Design review of a nanobody against ribosome-binding factor A

The target is ribosome-binding factor A from unclassified Spirochaetota.

Target sequence: MDYRTQKLEELIKEKLSLLLVKGLKDPRLLDSFITILDVKLARDGRSAKVIISVIGSEKEKSDAIRGFESARGFIQMKIGKELRVKYIPHLYFQLDDETEDRVRLVHRLIELERGEE

Starting nanobody, numbered sequentially along the chain: QVQLVESGGGSVQPGGSLRLSCVVSGYTSSIVKKGWFRQVPGKGLEWVSGINAVGTATYYADSVKGRFTISQDNAKNTVYLQMNSLKPEDTAMYYCAAQRWDPSSGTNVNYWGKGTQVTVSS

Co-folded model of the target and the binder:
Amino acid sequence: MDYRTQKLEELIKEKLSLLLVKGLKDPRLLDSFITILDVKLARDGRSAKVIISVIGSEKEKSDAIRGFESARGFIQMKIGKELRVKYIPHLYFQLDDETEDRVRLVHRLIELERGEE
Amino acid sequence: QVQLVESGGGSVQPGGSLRLSCVVSGYTSSIVKKGWFRQVPGKGLEWVSGINAVGTATYYADSVKGRFTISQDNAKNTVYLQMNSLKPEDTAMYYCAAQRWDPSSGTNVNYWGKGTQVTVSS
Repeated sequence: MDYRTQKLEELIKEKLSLLLVKGLKDPRLLDSFITILDVKLARDGRSAKVIISVIGSEKEKSDAIRGFESARGFIQMKIGKELRVKYIPHLYFQLDDETEDRVRLVHRLIELERGEE
Repeated sequence: QVQLVESGGGSVQPGGSLRLSCVVSGYTSSIVKKGWFRQVPGKGLEWVSGINAVGTATYYADSVKGRFTISQDNAKNTVYLQMNSLKPEDTAMYYCAAQRWDPSSGTNVNYWGKGTQVTVSS
């Protein structure tokens, strides 16, 4: 990947993460812990895959994806304005395939913090 | 670093009440939300409730709406979960969690307490 692509991916990730904190109103995006794990820009720069982690049950995960999809147009407009790019890529929101493994990892980290190892 | 310490767990009969507390310390100025999660042994984590940093917005899982209330006292850096009308299915380890904006990584980072046990049984 070239330097420009990596910088744009990092900026989209940062701005989207901030937008989750401050700018989105959909309760499905506000009521659980959501983290933007990665942004992968397509080679032509016209689309980007946004990998998200949602901590919770299958309901919170499904709700988060539906919330992102419902807000896609607003998100793309806000990101485009903040990055001042000529063409904002179309965002595809996807759960981390390792979300169940991440829940198990969080459990393991809690155990380690307790000194139970 | 952000540290969270829960207290207030215990045993109670169905229909009873408990109030959980979570004291938050460390680098708290960049915390963007706090919340409660729970886990029944052998099951995954379940989100229970959340509150934004200033305390003006609160959120609840459907399973606890109307029974549980999240609140905070910013002067004491403490978040609370008032649990009323408790049911046997509320039995779980309850974890306090905080989400912090980390400018060095450009993303949110989650911090967890060690948990406090809640047991609802006759």

Every structure and binding outcome here is predicted by computation, and none is measured.

The first candidate is Y59N+G106D. Binder Y59, in CDR2, rests against target L30 and D31, while G106, in CDR3, only grazes target K13, E14 and S17. The pair badly underperforms the starting design in silico and is dropped. No reliable pose emerges. Losing the ring or bringing an acid near target E14 could be responsible, but the effects cannot be separated.

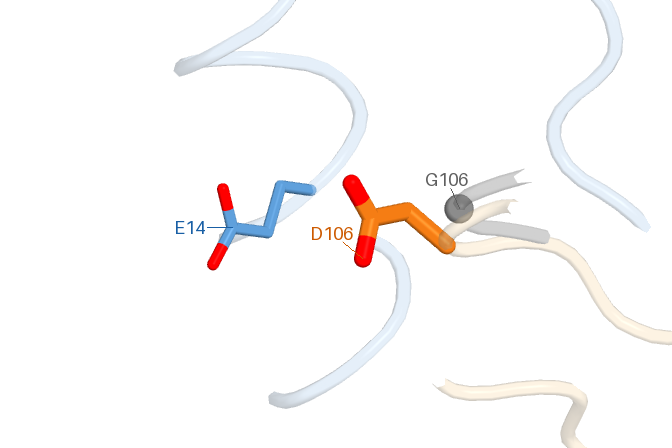
G106D is shown near target E14, with the old side chain gray, the new one orange and target residues blue. Only one of the repeated predictions is pictured each time, with dashes for its possible hydrogen bonds; only those that persist from model to model count as bonds in the text.

Y59F+N108W removes the hydroxyl from the same tyrosine and enlarges a CDR3 residue that brushes target S17, V21, I34 and T35. It is predicted to impair binding severely and is set aside. The binder cannot be placed with confidence, leaving open whether the hydroxyl matters or tryptophan is too bulky.

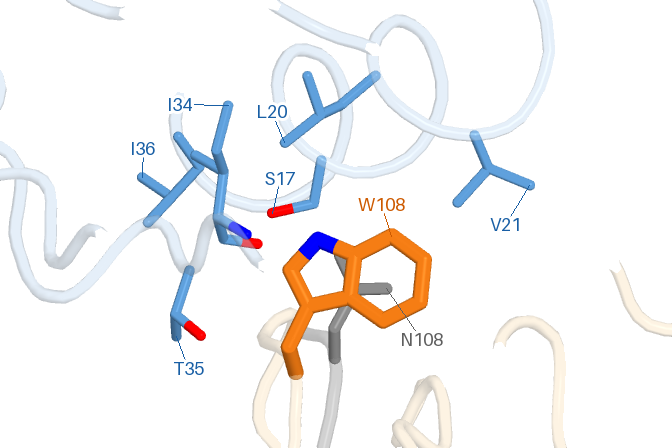
N108W is shown among target S17, L20, V21, I34, T35 and I36.

W101S replaces a CDR3 tryptophan that lies along a target helix at E14, S17 and L18. This candidate underperforms by a wide margin in silico and is not kept. Its pose is uncertain, and serine is probably too small to cover that face of the helix.

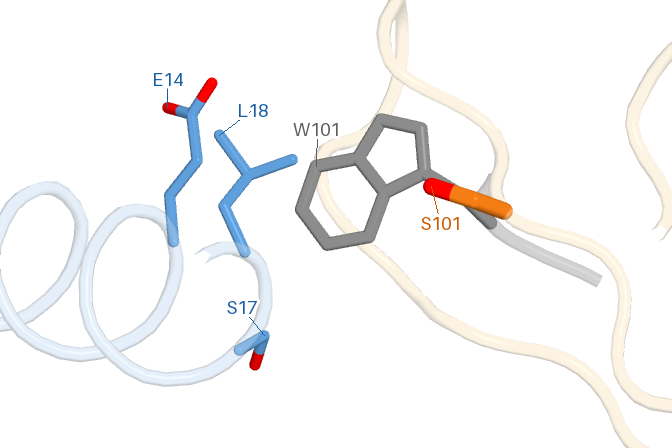
W101S is overlaid on the earlier design's pose beside target E14, S17 and L18.

In CDR1, V32E changes a valine that touches target V21. The replacement is predicted to impair binding, so valine stays. There is no dependable pose to inspect, though a charged group would plausibly make a poor partner for a nonpolar side chain.

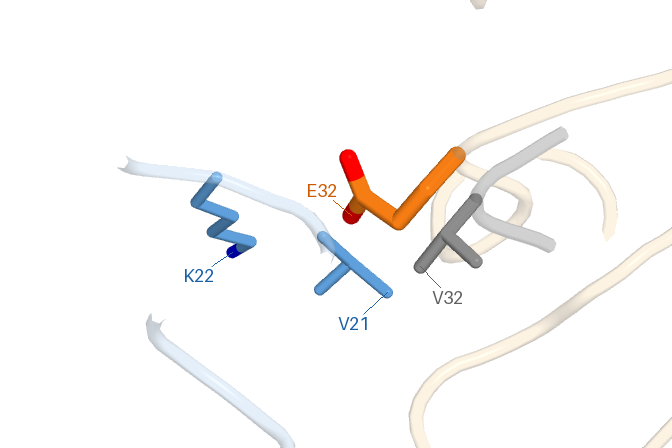
V32E is shown with target V21 and K22.

A97Y enlarges an alanine at the base of CDR3 that sits against target F33. In silico it underperforms heavily and is discarded. The prediction settles on no clear pose, perhaps because tyrosine takes up room that the target's ring needs.

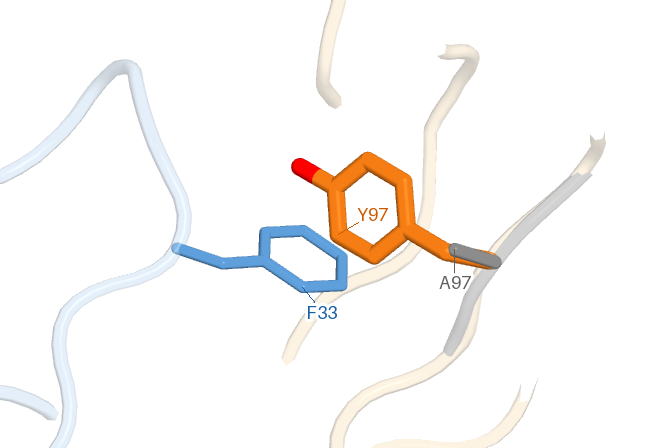
A97Y is overlaid on the earlier design's pose next to target F33.

Q99R alters a CDR3 glutamine that contacts target F33 and hydrogen bonds to the backbone of target I34. A large impairment of binding is predicted, and glutamine is retained. The new contacts cannot be trusted, but the longer, charged arginine may be unable to reproduce that close fit.

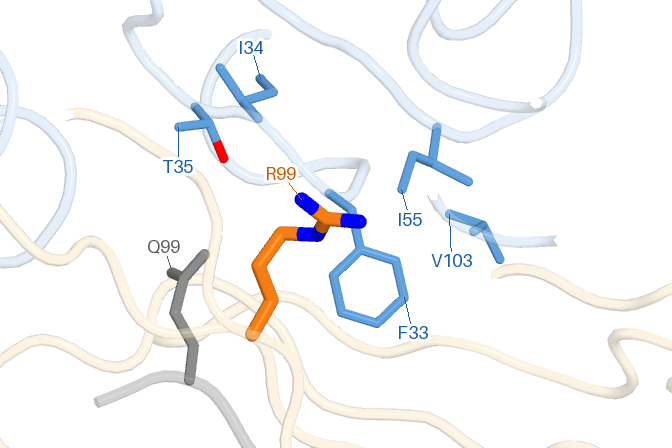
Q99R is shown with target F33, I34, T35, I55 and V103.

Q99V+G106V changes the same glutamine along with the glycine that skims target K13, E14 and S17. It greatly underperforms in silico, so the starting sequence remains the working design. No credible pose results. Valine has no side-chain hydrogen bond to offer at 99 and may restrict the loop at 106, and either could contribute.

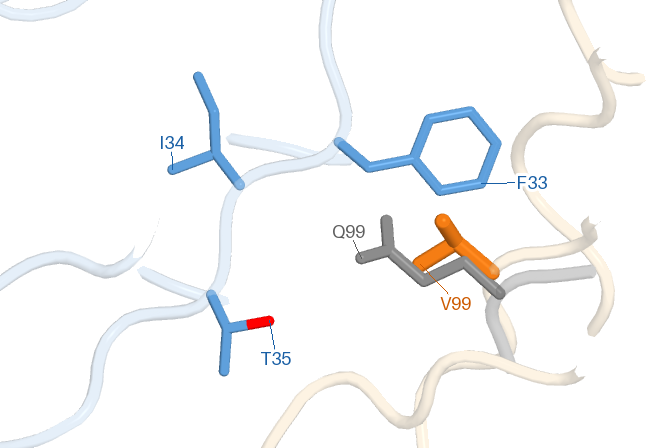
Q99V is shown beside target F33, I34 and T35.

W101Y+D102S replaces the tryptophan lying on target E14, S17 and L18, together with its neighbor, which has no stable target contact. The pair is predicted to improve binding greatly and becomes the working design. Binder Y101 meets target S17, L18 and V21, while S102 has no steady partner. Farther along CDR3, the G106 backbone and T107 gain hydrogen bonds to target S17, and T107 touches target K13. A smaller ring may let the loop settle against the helix, though removing the acid could also help.

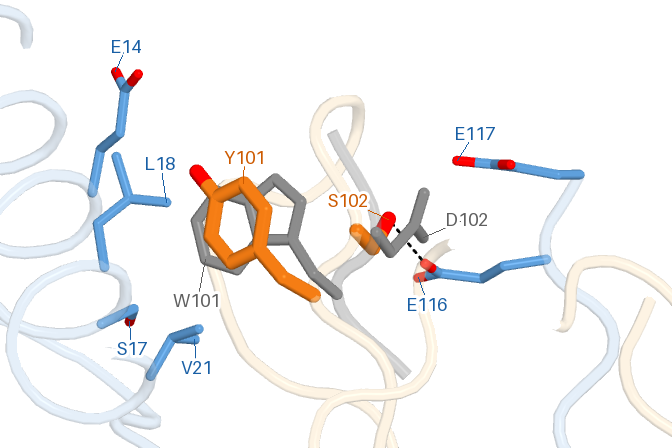
W101Y+D102S is shown with target E14, S17, L18, V21, E116 and E117.

V32Y+S102Y puts tyrosines in place of the valine touching target V21 and the unengaged serine. It underperforms the working design in silico and is dropped. Binder Y32 still reaches target V21, and Y102 finds no lasting contact. The pose shifts: binder W47 gains contact with target S32, but binder Q39, Y59 and Y95 lose their packing against target H107, D31 and I110, respectively. Added bulk at either position may be displacing the binder.

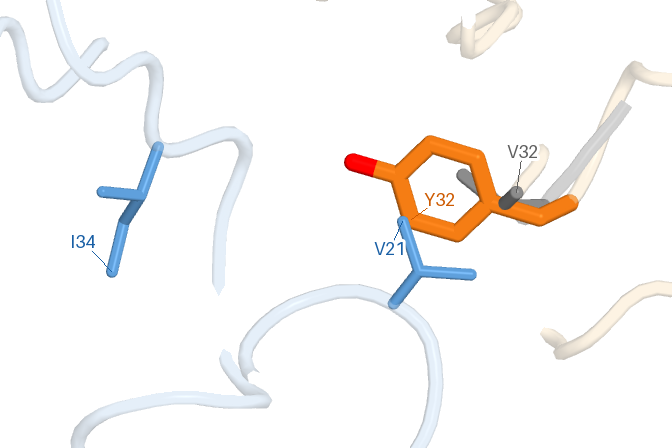
V32Y is shown near target V21 and I34.

K33S shortens a CDR1 lysine that hydrogen bonds to the backbone of target L30 and S32 and leans on target F33. Binding is predicted to be sharply impaired, so lysine stays. The pose is unresolved, and serine likely lacks the reach for either role.

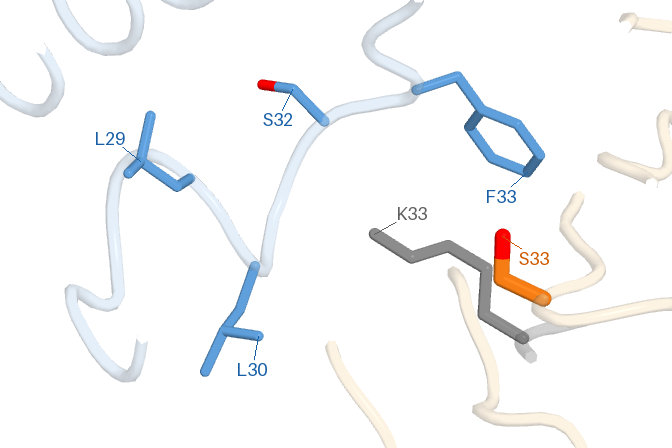
K33S is shown with target L29, L30, S32 and F33.

P103T replaces a CDR3 proline with no consistent target contact. Predicted binding is essentially unchanged, and the replacement is not adopted. Threonine is also unengaged. The pose moves, and framework Q39 and Y95 lose their contacts with target H107 and I110, which suggests that these add little.

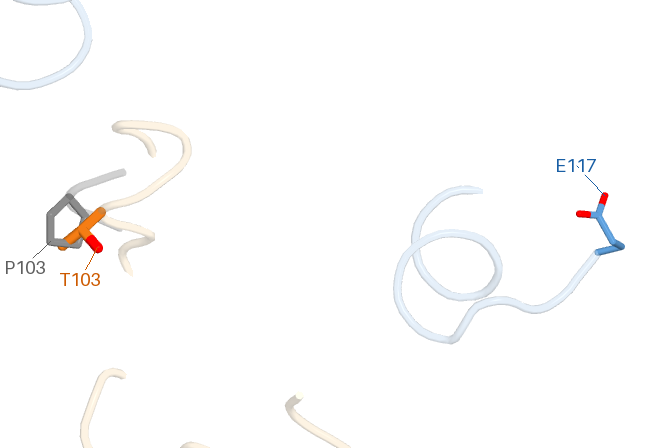
P103T is shown with target E117.

S105R lengthens a CDR3 serine that lightly touches target K13. It performs on a par with the working design in silico and is not carried forward. Arginine only skims target K13 and E113, and the same framework contacts disappear. Its charge apparently finds no firm partner.

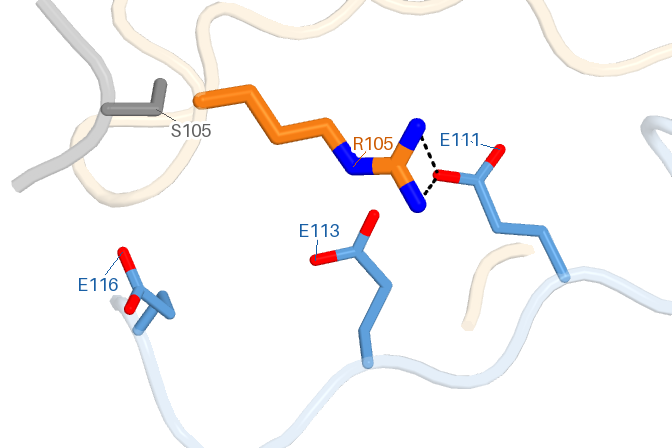
S105R is shown near target E111, E113 and E116.

S105L puts a nonpolar side chain at that same position near target K13. This candidate outperforms the working design in silico and takes its place. The backbone of binder L105 hydrogen bonds to target K13, while the framework contacts with target H107 and I110 again vanish. Leucine may favor a useful loop conformation, but a backbone bond does not itself explain a side-chain preference.

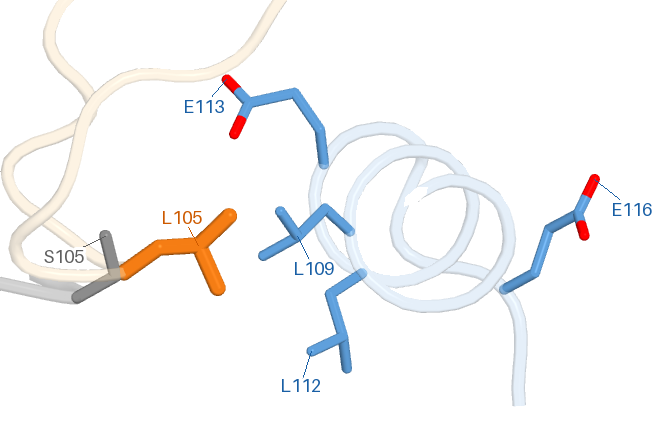
S105L is shown with target L109, L112, E113 and E116.

N110H changes an asparagine late in CDR3 that borders target F33. It is predicted to impair binding and is left out. Histidine keeps that contact and reaches target I55, while binder T107 picks up target T35. These added contacts do not explain the decline.

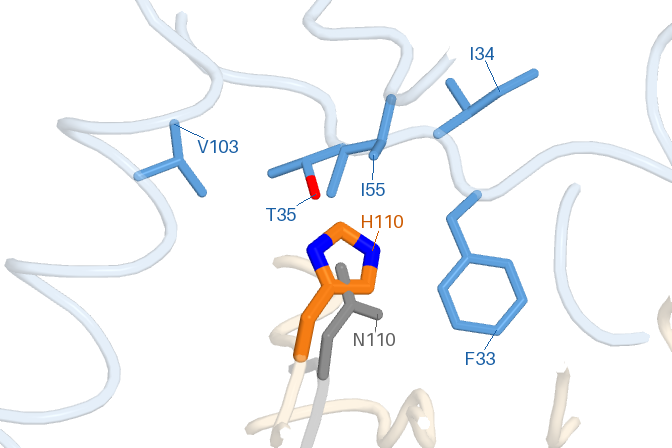
N110H is shown among target F33, I34, T35, I55 and V103.

N108L replaces a residue whose backbone now hydrogen bonds to target T35. The replacement is predicted to improve binding and joins the working design. Leucine preserves the backbone bond and adds contact with target L20, so the likely gain is nonpolar surface buried without disturbing the main chain.

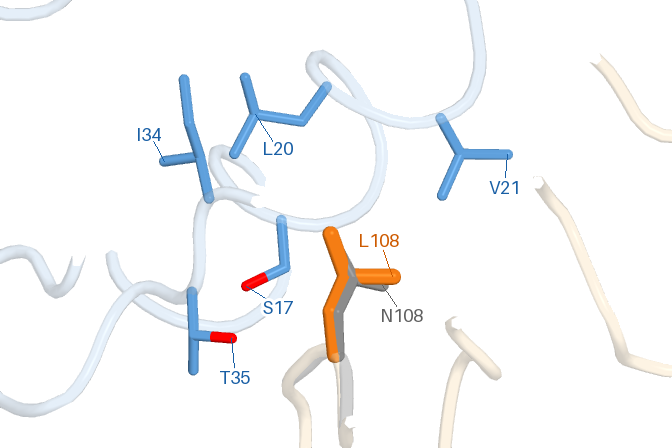
N108L is shown with target S17, L20, V21, I34 and T35.

Y59N+L108V shrinks both the tyrosine against target L30 and D31 and the leucine engaging target L20 and T35. In silico the pair underperforms, and neither replacement is kept. Binder N59 hydrogen bonds to target D31, and V108 touches target T35 but loses the backbone bond and the reach to L20. As the pose shifts, binder Y101 leaves target S17, and target E113 loses the salt bridge from binder R100 and hydrogen bond from S102 present in the working design. Reduced packing at either site could be the cause.

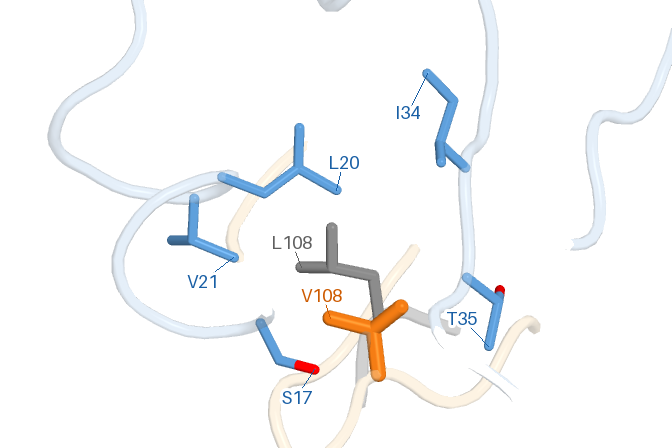
L108V is shown with target S17, L20, V21, I34 and T35.

S102A+N110L replaces the serine bonded to target E113 and the asparagine beside target F33. It is predicted to impair binding and is not adopted. Binder A102 has no steady contact, while L110 touches target F33 and I55. Binder W47 gains contact with target F33 but loses target S32 and its bond to the D31 backbone, and binder A97 parts from target F33. The missing hydroxyl may matter, as may crowding at 110, which would also fit N110H.

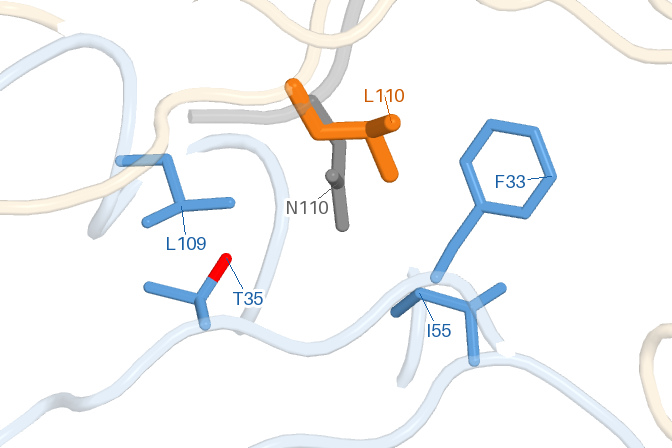
N110L is shown near target F33, T35, I55 and L109.

The best design overall carries W101Y+D102S+S105L+N108L. It far outperforms the start in silico, and its interface is predicted with confidence.

Final sequence: QVQLVESGGGSVQPGGSLRLSCVVSGYTSSIVKKGWFRQVPGKGLEWVSGINAVGTATYYADSVKGRFTISQDNAKNTVYLQMNSLKPEDTAMYYCAAQRYSPSLGTLVNYWGKGTQVTVSS

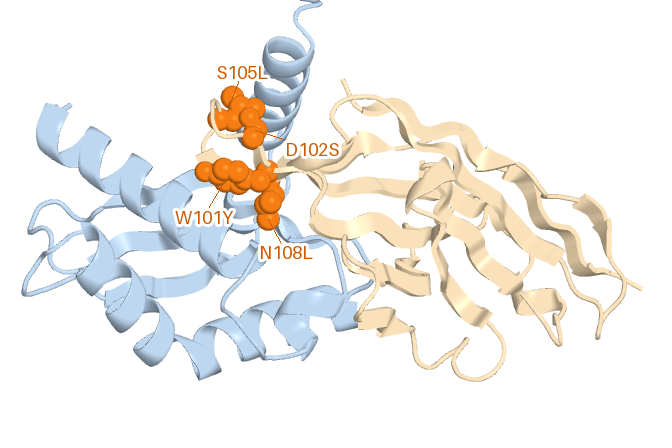
The final complex is shown with the target pale blue, the binder pale orange and side chains that differ from the start as orange spheres.

The predictions favor a binder that closely surrounds target F33, using K33, F37, A97, Q99 and N110. Single replacements support a long lysine at 33 and a glutamine at 99, both bonding to the target backbone, with a small alanine at 97 and a compact asparagine at 110. Nearby, binder W47 and Y59 cover the target's L30 to S32 stretch, F37 and W112 meet target I55, and V32 gives target V21 a small nonpolar partner. The framework aromatics are never varied, and Y59 only in pairs, so their importance rests mainly on modelled contacts.

Along CDR3, the predictions favor an aromatic at 101 against target S17 and L18, best as tyrosine paired with S102. They also favor leucine at 108, reaching target L20, and at 105, where it lies against target L109 and E113 in the final model. Polar contacts complete the loop's hold: binder R100 and S102 engage target E113, G106 and T107 bond to target S17, and T107 and the L108 backbone bond to the target strand at I36 and T35.

The predictions argue against shrinking binder 33 or 101 to serine, placing an acid at 32 or arginine at 99, and adding bulk at 97 or 110, even when a larger residue touches more of the target. Glycine remains the cautious choice at 106, although its replacements underperform only in combination with other changes.